# Designing a minibinder against clitocypin from Rhizoctonia solani

The site on this target, the peptidase inhibitor clitocypin from Rhizoctonia solani AG-3, posed a mixed chemical problem. Its strands and loops placed nonpolar side chains among amides and charges of both signs, so a binder had to cover greasy surface without leaving polar groups buried and unpaired. The starting design was a helical minibinder of 92 residues.

All structures and binding effects described here were predicted by computation, and none was measured.

Target sequence: MSLPQAGFYNLRITSSNDPGISPVGGMYATGQTTGNVVRLAALGNVNPEDRQVWQVDYTGEDTIIIQAAGTNDPMTFMHCNQVEDGEPIILGRPTAFTANRIQNEAGLDVISLTLKRTGVVFYAGQNQDNIMVLTADPEVDIPAWLFVSTSPE

Starting binder sequence: SEELKKKAKEKLEKVLELAEKGERPVGALGRHLFLHMEDVVEAAPEELHEKLEKEFIEIAREAMKVDPKDKEAQEKMRKKLIKKIKEFLEAL

The two are predicted to dock like this:
Amino acid sequence: MSLPQAGFYNLRITSSNDPGISPVGGMYATGQTTGNVVRLAALGNVNPEDRQVWQVDYTGEDTIIIQAAGTNDPMTFMHCNQVEDGEPIILGRPTAFTANRIQNEAGLDVISLTLKRTGVVFYAGQNQDNIMVLTADPEVDIPAWLFVSTSPE
Amino acid sequence: SEELKKKAKEKLEKVLELAEKGERPVGALGRHLFLHMEDVVEAAPEELHEKLEKEFIEIAREAMKVDPKDKEAQEKMRKKLIKKIKEFLEAL
């Protein structure tokens, strides 16, 4: 019903057209080091330096910042250098995303992460290379996320 | 510019208000403060930019280390955050 509470999550990619979500598998937001892109990878099948646990904090009623957990490096937030179509999300200084609860095709609640620029809404999703990117004004299949509760590393 | 200073002050004052309420762990406050680093630095005199960037990063790193369950450490860091935010406001 409401937006996820501040806390620790695995972030599983989905979309508005996803007909259902298998309890097994999925692709998850995966960070490595500052300056590198956030990638989508299977849970637990990552290099030792990769991080799949994200600390979510609210900076407003529906605005959040998302940081890779388990590090003392402050430059490990999800960040966009530009608000443009296809822009990769990297680890860096914080970017505040708007979190929105939407329904998928099966009626399940999922969370979109958005930025807005000049009346255009950009959604955090993935590209063909499994890199987390912004997508401008998707008309049919809106990228979205499952916030799967977990504990800090 | 005066518009940039006004917006940066508003963002810092928001975090200051939250810090003074005492309802959030200092790590969250530090991360929220860090969100505004670029806006504050841009609004400040150019000779202060490098110093302010270093201070924002340092205070955020320090706040992130404080155990959210340690009430005494939380309160000590909260006081430090409040003092630091006021210093940032003075630089504008």

In the starting model, the binder's helix 2 lay across the site, with helix 3 beside the target loop containing N72 and P74. Each design was made from, and compared with, the best one so far, called the incumbent. All replacements were in the binder, and the target's residues are identified as such.

## 1. R31Y

Replacing R31 in helix 2 with tyrosine was expected to hurt binding severely. The arginine had formed a salt bridge with target D57, donated a hydrogen bond to target Q55 and rested against target F77. Tyrosine offered a ring but no positive charge, and the variant could not be placed on the target with confidence. Loss of the charge pairing was a plausible cause.

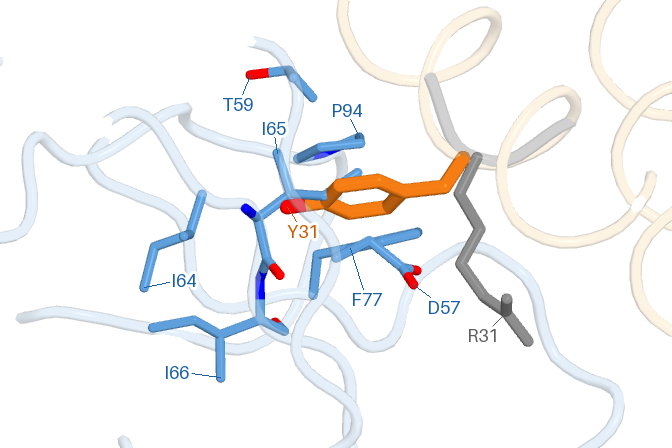
R31Y is laid onto the earlier design's pose near target D57, I65 and F77, with the old side chain gray, the new one orange and the target's residues blue. Each close-up shows one of several predicted models, with close polar atoms joined by dashes; the discussion ignores those that don't recur across predictions.

## 2. R61Y

R61Y, in helix 3, was computed to be unfavorable. Arginine had leaned on target P74, and tyrosine kept that contact while also reaching target N72. Aromatic rings often sit well against proline, and the contacts did not explain the setback.

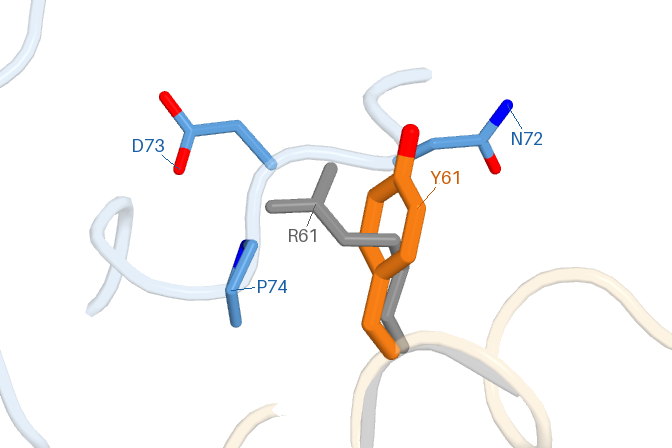
R61Y is shown beside target N72, D73 and P74.

## 3. A28Y

Putting tyrosine in place of A28 in helix 2 was expected to hurt. Alanine had only grazed target D57, and tyrosine found no lasting partner. Elsewhere, binder A60 and K65 gained contacts with target P74 and N72, respectively. However, binder R31 lost its hydrogen bond to target Q55, H32 left target T59, and L35 left target A96. The bulky ring may have shifted the binder on the site.

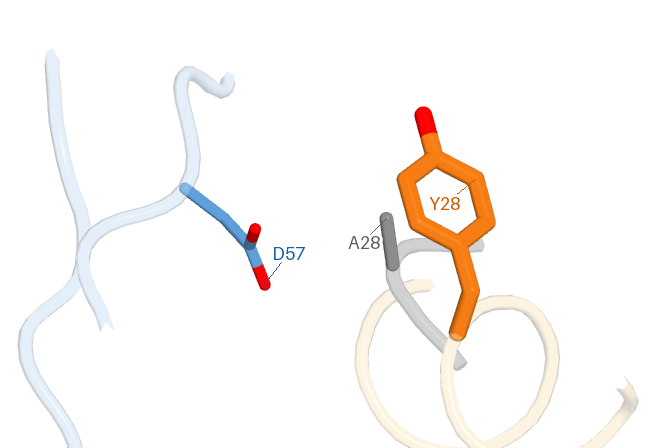
A28Y is shown near target D57.

## 4. R31N, L35I, E38Q and R61L

Together, R31N, L35I and E38Q in helix 2 and R61L in helix 3 were computed to be highly unfavorable. No reliable binding pose emerged. The set removed the salt bridges from binder R31 to target D57 and from binder E38 to target R93. It also reshaped the leucine that had nestled among target T59, I65, P94 and A96, and changed the residue lying on target P74. The damage could not be assigned to any one replacement.

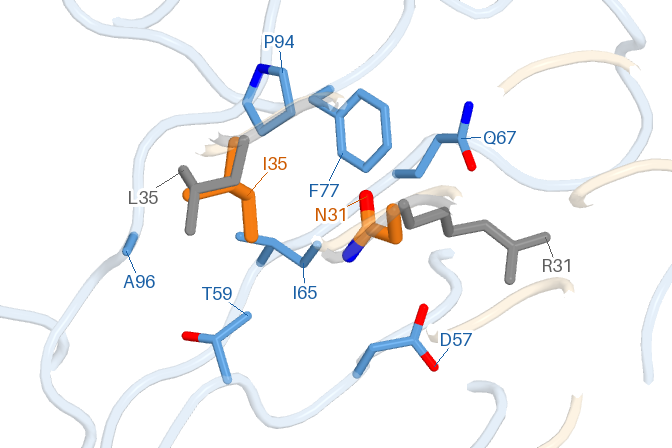
R31N and L35I are laid onto the earlier design's pose among target D57, T59, I65, F77 and P94.

## 5. R31M

With R31M, the predicted effect on binding was again strongly unfavorable. Methionine resembles the long nonpolar stem of arginine, but it could not replace the salt bridge to target D57 or the hydrogen bond to target Q55. The model settled on no trustworthy pose, suggesting that length and flexibility were not enough without the charged tip.

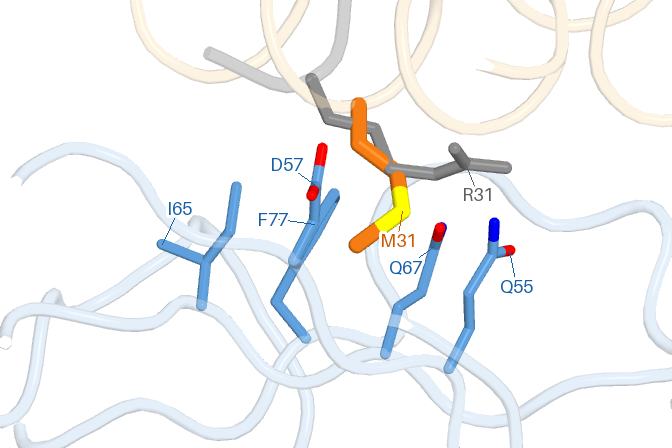
R31M is shown with target Q55, D57, I65, Q67 and F77.

## 6. K14E

The charge reversal K14E in helix 1 was expected to help, and this design became the incumbent. Both lysine and glutamate merely brushed target T59, so direct contacts did not account for the gain. An effect on charge balance or on the binder's own fold was possible.

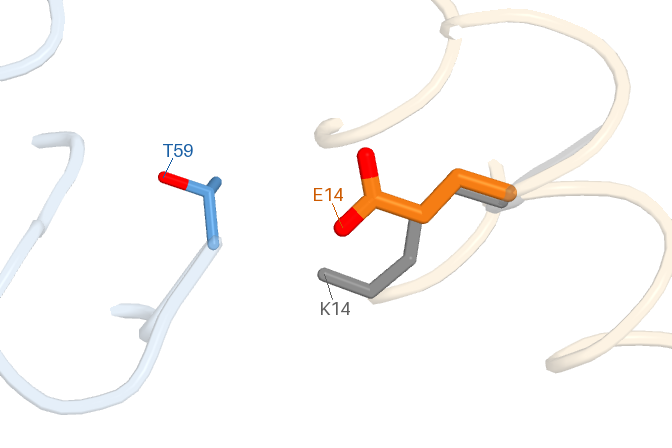
K14E is shown near target T59.

## 7. M64Q

M64Q, in helix 3, was computed to be unfavorable. Methionine had lain against target Q67, N72 and P74. Glutamine instead made hydrogen bonds to target Q67 and to the backbone of target T71 and N72. Polar groups give up bonds to water when they pair, so in this setting the new bonds may not have repaid the lost nonpolar contact.

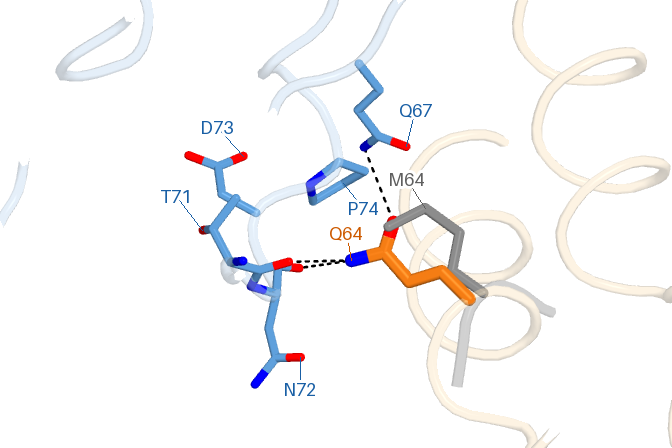
M64Q is shown with target Q67, T71, N72 and P74.

## 8. K9R

Exchanging K9 for arginine in helix 1 made no appreciable difference to predicted binding. The charge was preserved, and neither side chain held a contact with the target. The K14E design remained the incumbent.

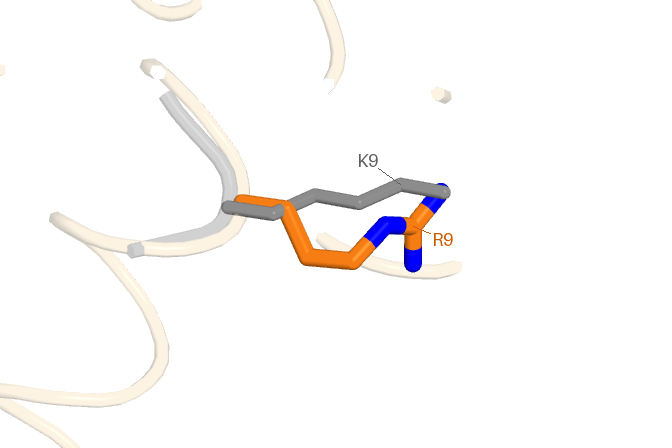
K9R is shown with no target residue close enough to be drawn.

## 9. I57K

Lysine in place of I57 in helix 3 was expected to hurt. Isoleucine had been just within reach of target P74, whereas the longer lysine lay against target M75. Why this exchange of neighbors should cost anything was not evident from the contacts.

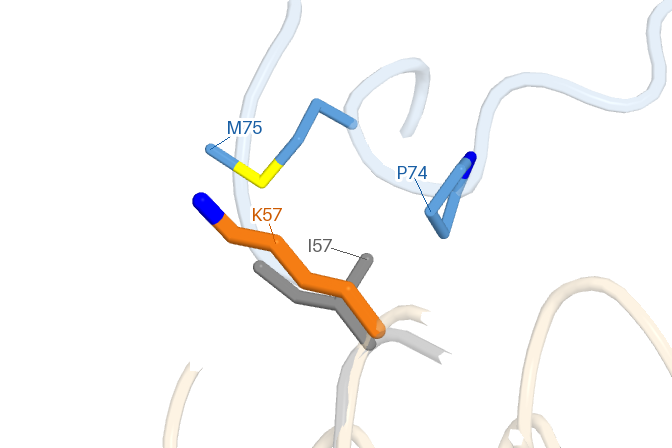
I57K is shown beside target P74 and M75.

## 10. M64H

A large unfavorable effect was computed for M64H. Where methionine had fitted against target Q67, N72 and P74, histidine only skimmed target Q55, Q67, T71 and N72. Its shorter, stiffer side chain apparently reproduced neither the close fit of methionine nor the hydrogen bonds of glutamine.

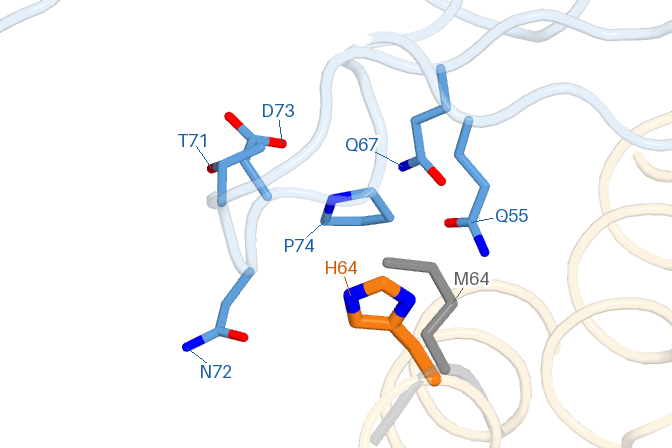
M64H is shown among target Q55, Q67, T71, N72 and P74.

## 11. F34V

Shrinking F34 in helix 2 to valine was expected to hurt. Phenylalanine had spanned a nonpolar patch formed by target P74, M75, F77 and P94. Valine still reached the prolines but lost M75 and F77, which suggested that the patch needed a larger side chain to cover it.

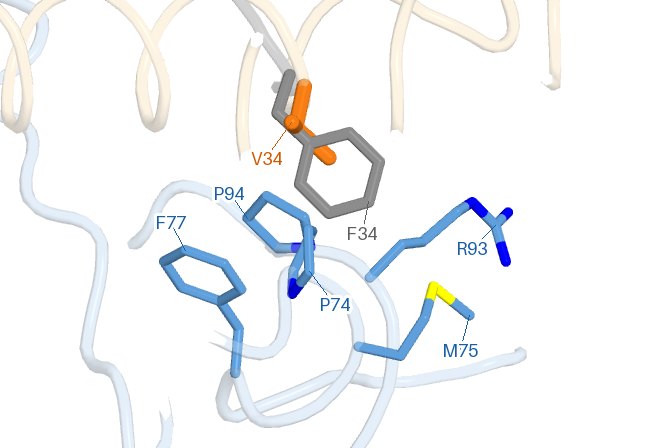
F34V is shown against target P74, M75, F77 and P94.

## 12. K7E, E20K, A60L and M64Q

The combination of K7E and E20K in helix 1 with A60L and M64Q in helix 3 was computed to be favorable. It became the incumbent, with K14E retained. Positions 7 and 20 had no persistent target contact before or after. Alanine at position 60 had hardly met target P74, but leucine settled against both target P74 and F77. At position 64, glutamine traded methionine's contacts for a hydrogen bond to target Q67.

Because M64Q alone had been unfavorable, the added nonpolar coverage from L60 was a reasonable explanation for the gain. No design tested A60L separately, however, so the credit belonged to the set.

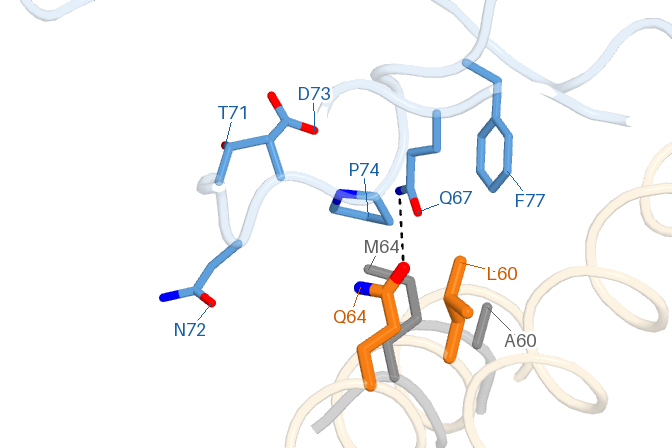
M64Q and A60L are shown with target Q67, N72, P74 and F77.

## 13. R31S

R31S was expected to hurt badly. Serine stayed in touch with target F77 but lost the salt bridge to target D57 and the hydrogen bond to target Q55. A new contact between binder A28 and target D57 did not compensate. Like the tyrosine and methionine variants, this pointed to a need for a long, positively charged hydrogen-bond donor.

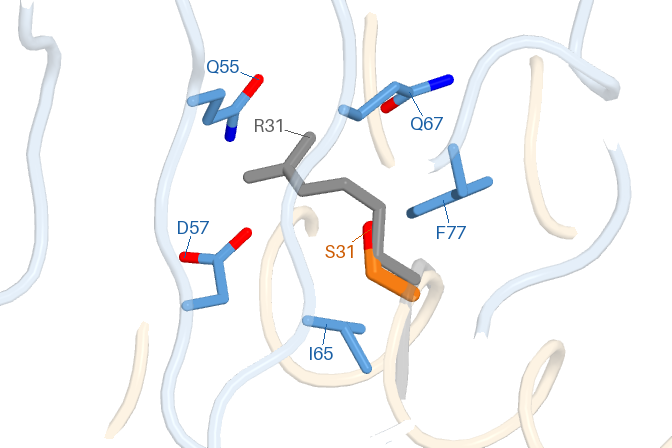
R31S is shown with target Q55, D57, Q67 and F77.

## 14. H32R, F34Y, L35A and Q64M

Making H32R, F34Y and L35A in helix 2 along with Q64M in helix 3 was computed to be very unfavorable. Arginine at position 32 kept histidine's contact with target T59 and added hydrogen bonds to the backbone of target Y58 and T59. Tyrosine at position 34 bonded to the backbone of target P74 but lost target M75. Alanine at position 35 retained only target I65, giving up T59, P94 and A96. Methionine at position 64 touched target N72 and could not keep the bond to target Q67.

Elsewhere, binder M37 gained contact with target R93, while binder R24 and R31 lost their hydrogen bonds to the target's Y58 backbone and Q55, respectively. The space vacated by L35 was a likely contributor to the decline, though its effect was not isolated.

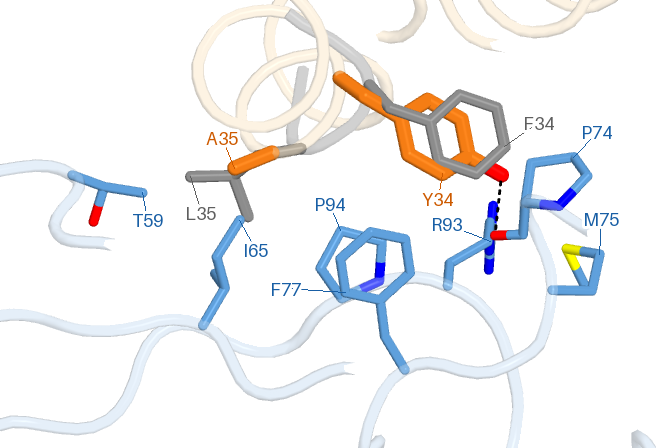
F34Y and L35A are shown among target T59, I65, P74, M75, F77 and P94.

## 15. K9R

Tried on the newer incumbent, K9R was again computed to be neutral. Lysine and arginine both stayed clear of the target at this helix 1 position, and the replacement was not kept.

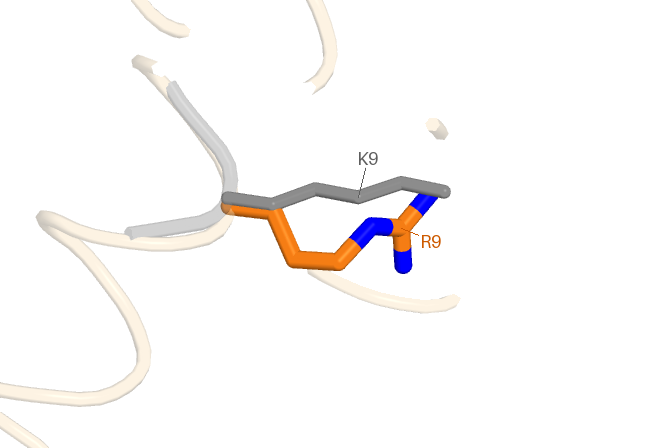
K9R is shown without any target residue in drawing range.

## 16. I57V

Predicted binding was essentially unchanged by I57V. Valine rested on target P74, which isoleucine had only grazed. Swapping one branched nonpolar side chain for another seemed to matter little at this edge of the interface, and the incumbent stood.

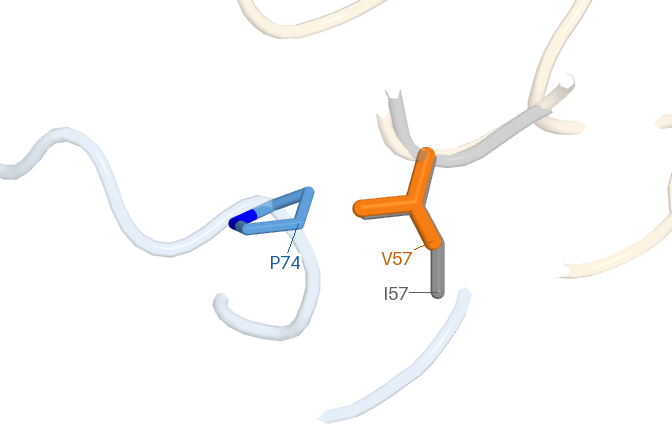
I57V is shown beside target P74.

## 17. F34Y

On its own, F34Y was expected neither to help nor to hurt, and it was not adopted. Tyrosine preserved the ring's contacts with target P74, F77 and P94, lost target M75 and added a hydrogen bond to the backbone of target P74. Compared with valine, this suggested that an aromatic ring reaching target F77 was the useful feature. It also showed that F34Y alone could not explain the decline in design 14.

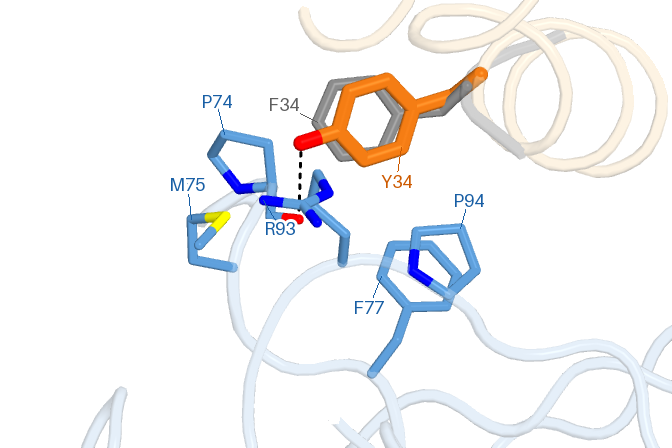
F34Y is shown against target P74, M75, F77 and P94.

## 18. I57K

This time I57K was computed to be favorable, and the design became the incumbent. In place of isoleucine's glancing contact with target P74, lysine lay along both target P74 and M75, probably using its nonpolar stem. Binder Q64 also gained a hydrogen bond to the backbone of target N72. In design 9, the same replacement had reached only M75 and was expected to hurt. The arrival of L60 and Q64 on the same helix may have changed how the lysine could sit.

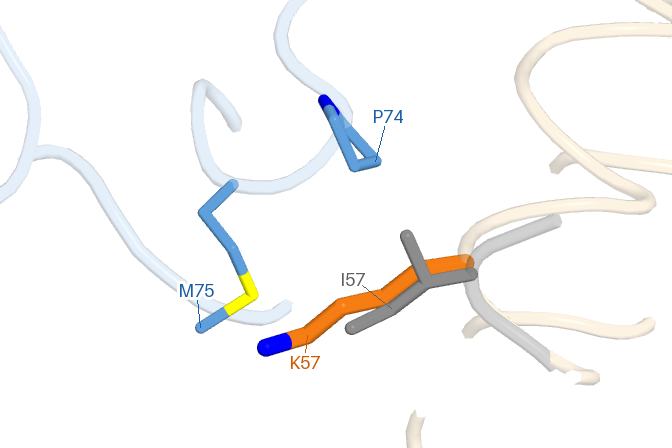
I57K is shown with target P74 and M75.

## The best design

Design 18 was the best overall, carrying K7E, K14E, E20K, I57K, A60L and M64Q. It was computed to be far more favorable than the starting design, and its interface was predicted with confidence.

Final binder sequence: SEELKKEAKEKLEEVLELAKKGERPVGALGRHLFLHMEDVVEAAPEELHEKLEKEFKEILREAQKVDPKDKEAQEKMRKKLIKKIKEFLEAL

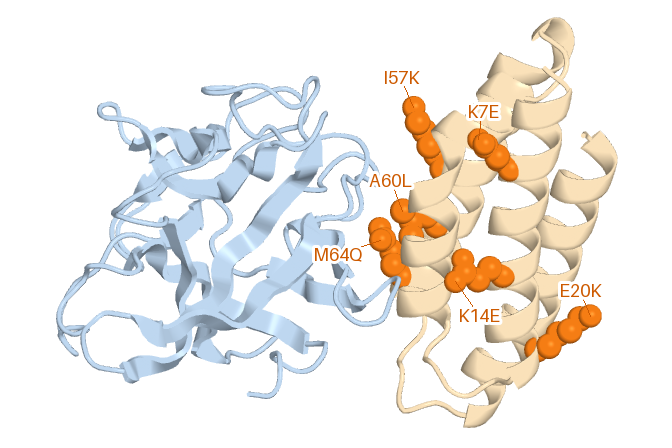
The whole final complex is shown with the target pale blue, the binder pale orange and the side chains that differ from the start as orange spheres.

## What the target wanted from a binder

The predictions favored an interface carried by helix 2. Binder position 31 called for arginine, pairing with target D57 and Q55 while lying against target F77. Position 34 needed an aromatic ring, phenylalanine or tyrosine, over target P74, F77 and P94. Binder L35 filled the space among target T59, I65, P94 and A96, H32 met target T59, and M37 and E38 flanked target R93, with E38 supplying the opposite charge. These last positions were never changed alone, so their individual importance was less certain.

On helix 3, the predictions favored covering target P74 and its neighbors with L60, R61 and the stem of K57, with Q64 bonding to the target's N72 backbone. K57 and Q64 appeared to depend on their surroundings, since each was unfavorable when first introduced.

The predictions argued against an uncharged residue at position 31, a small side chain at 34, tyrosine at 28 or 61, and histidine at 64. They also cautioned against trading a close nonpolar fit for extra hydrogen bonds on the assumption that more bonds would be better.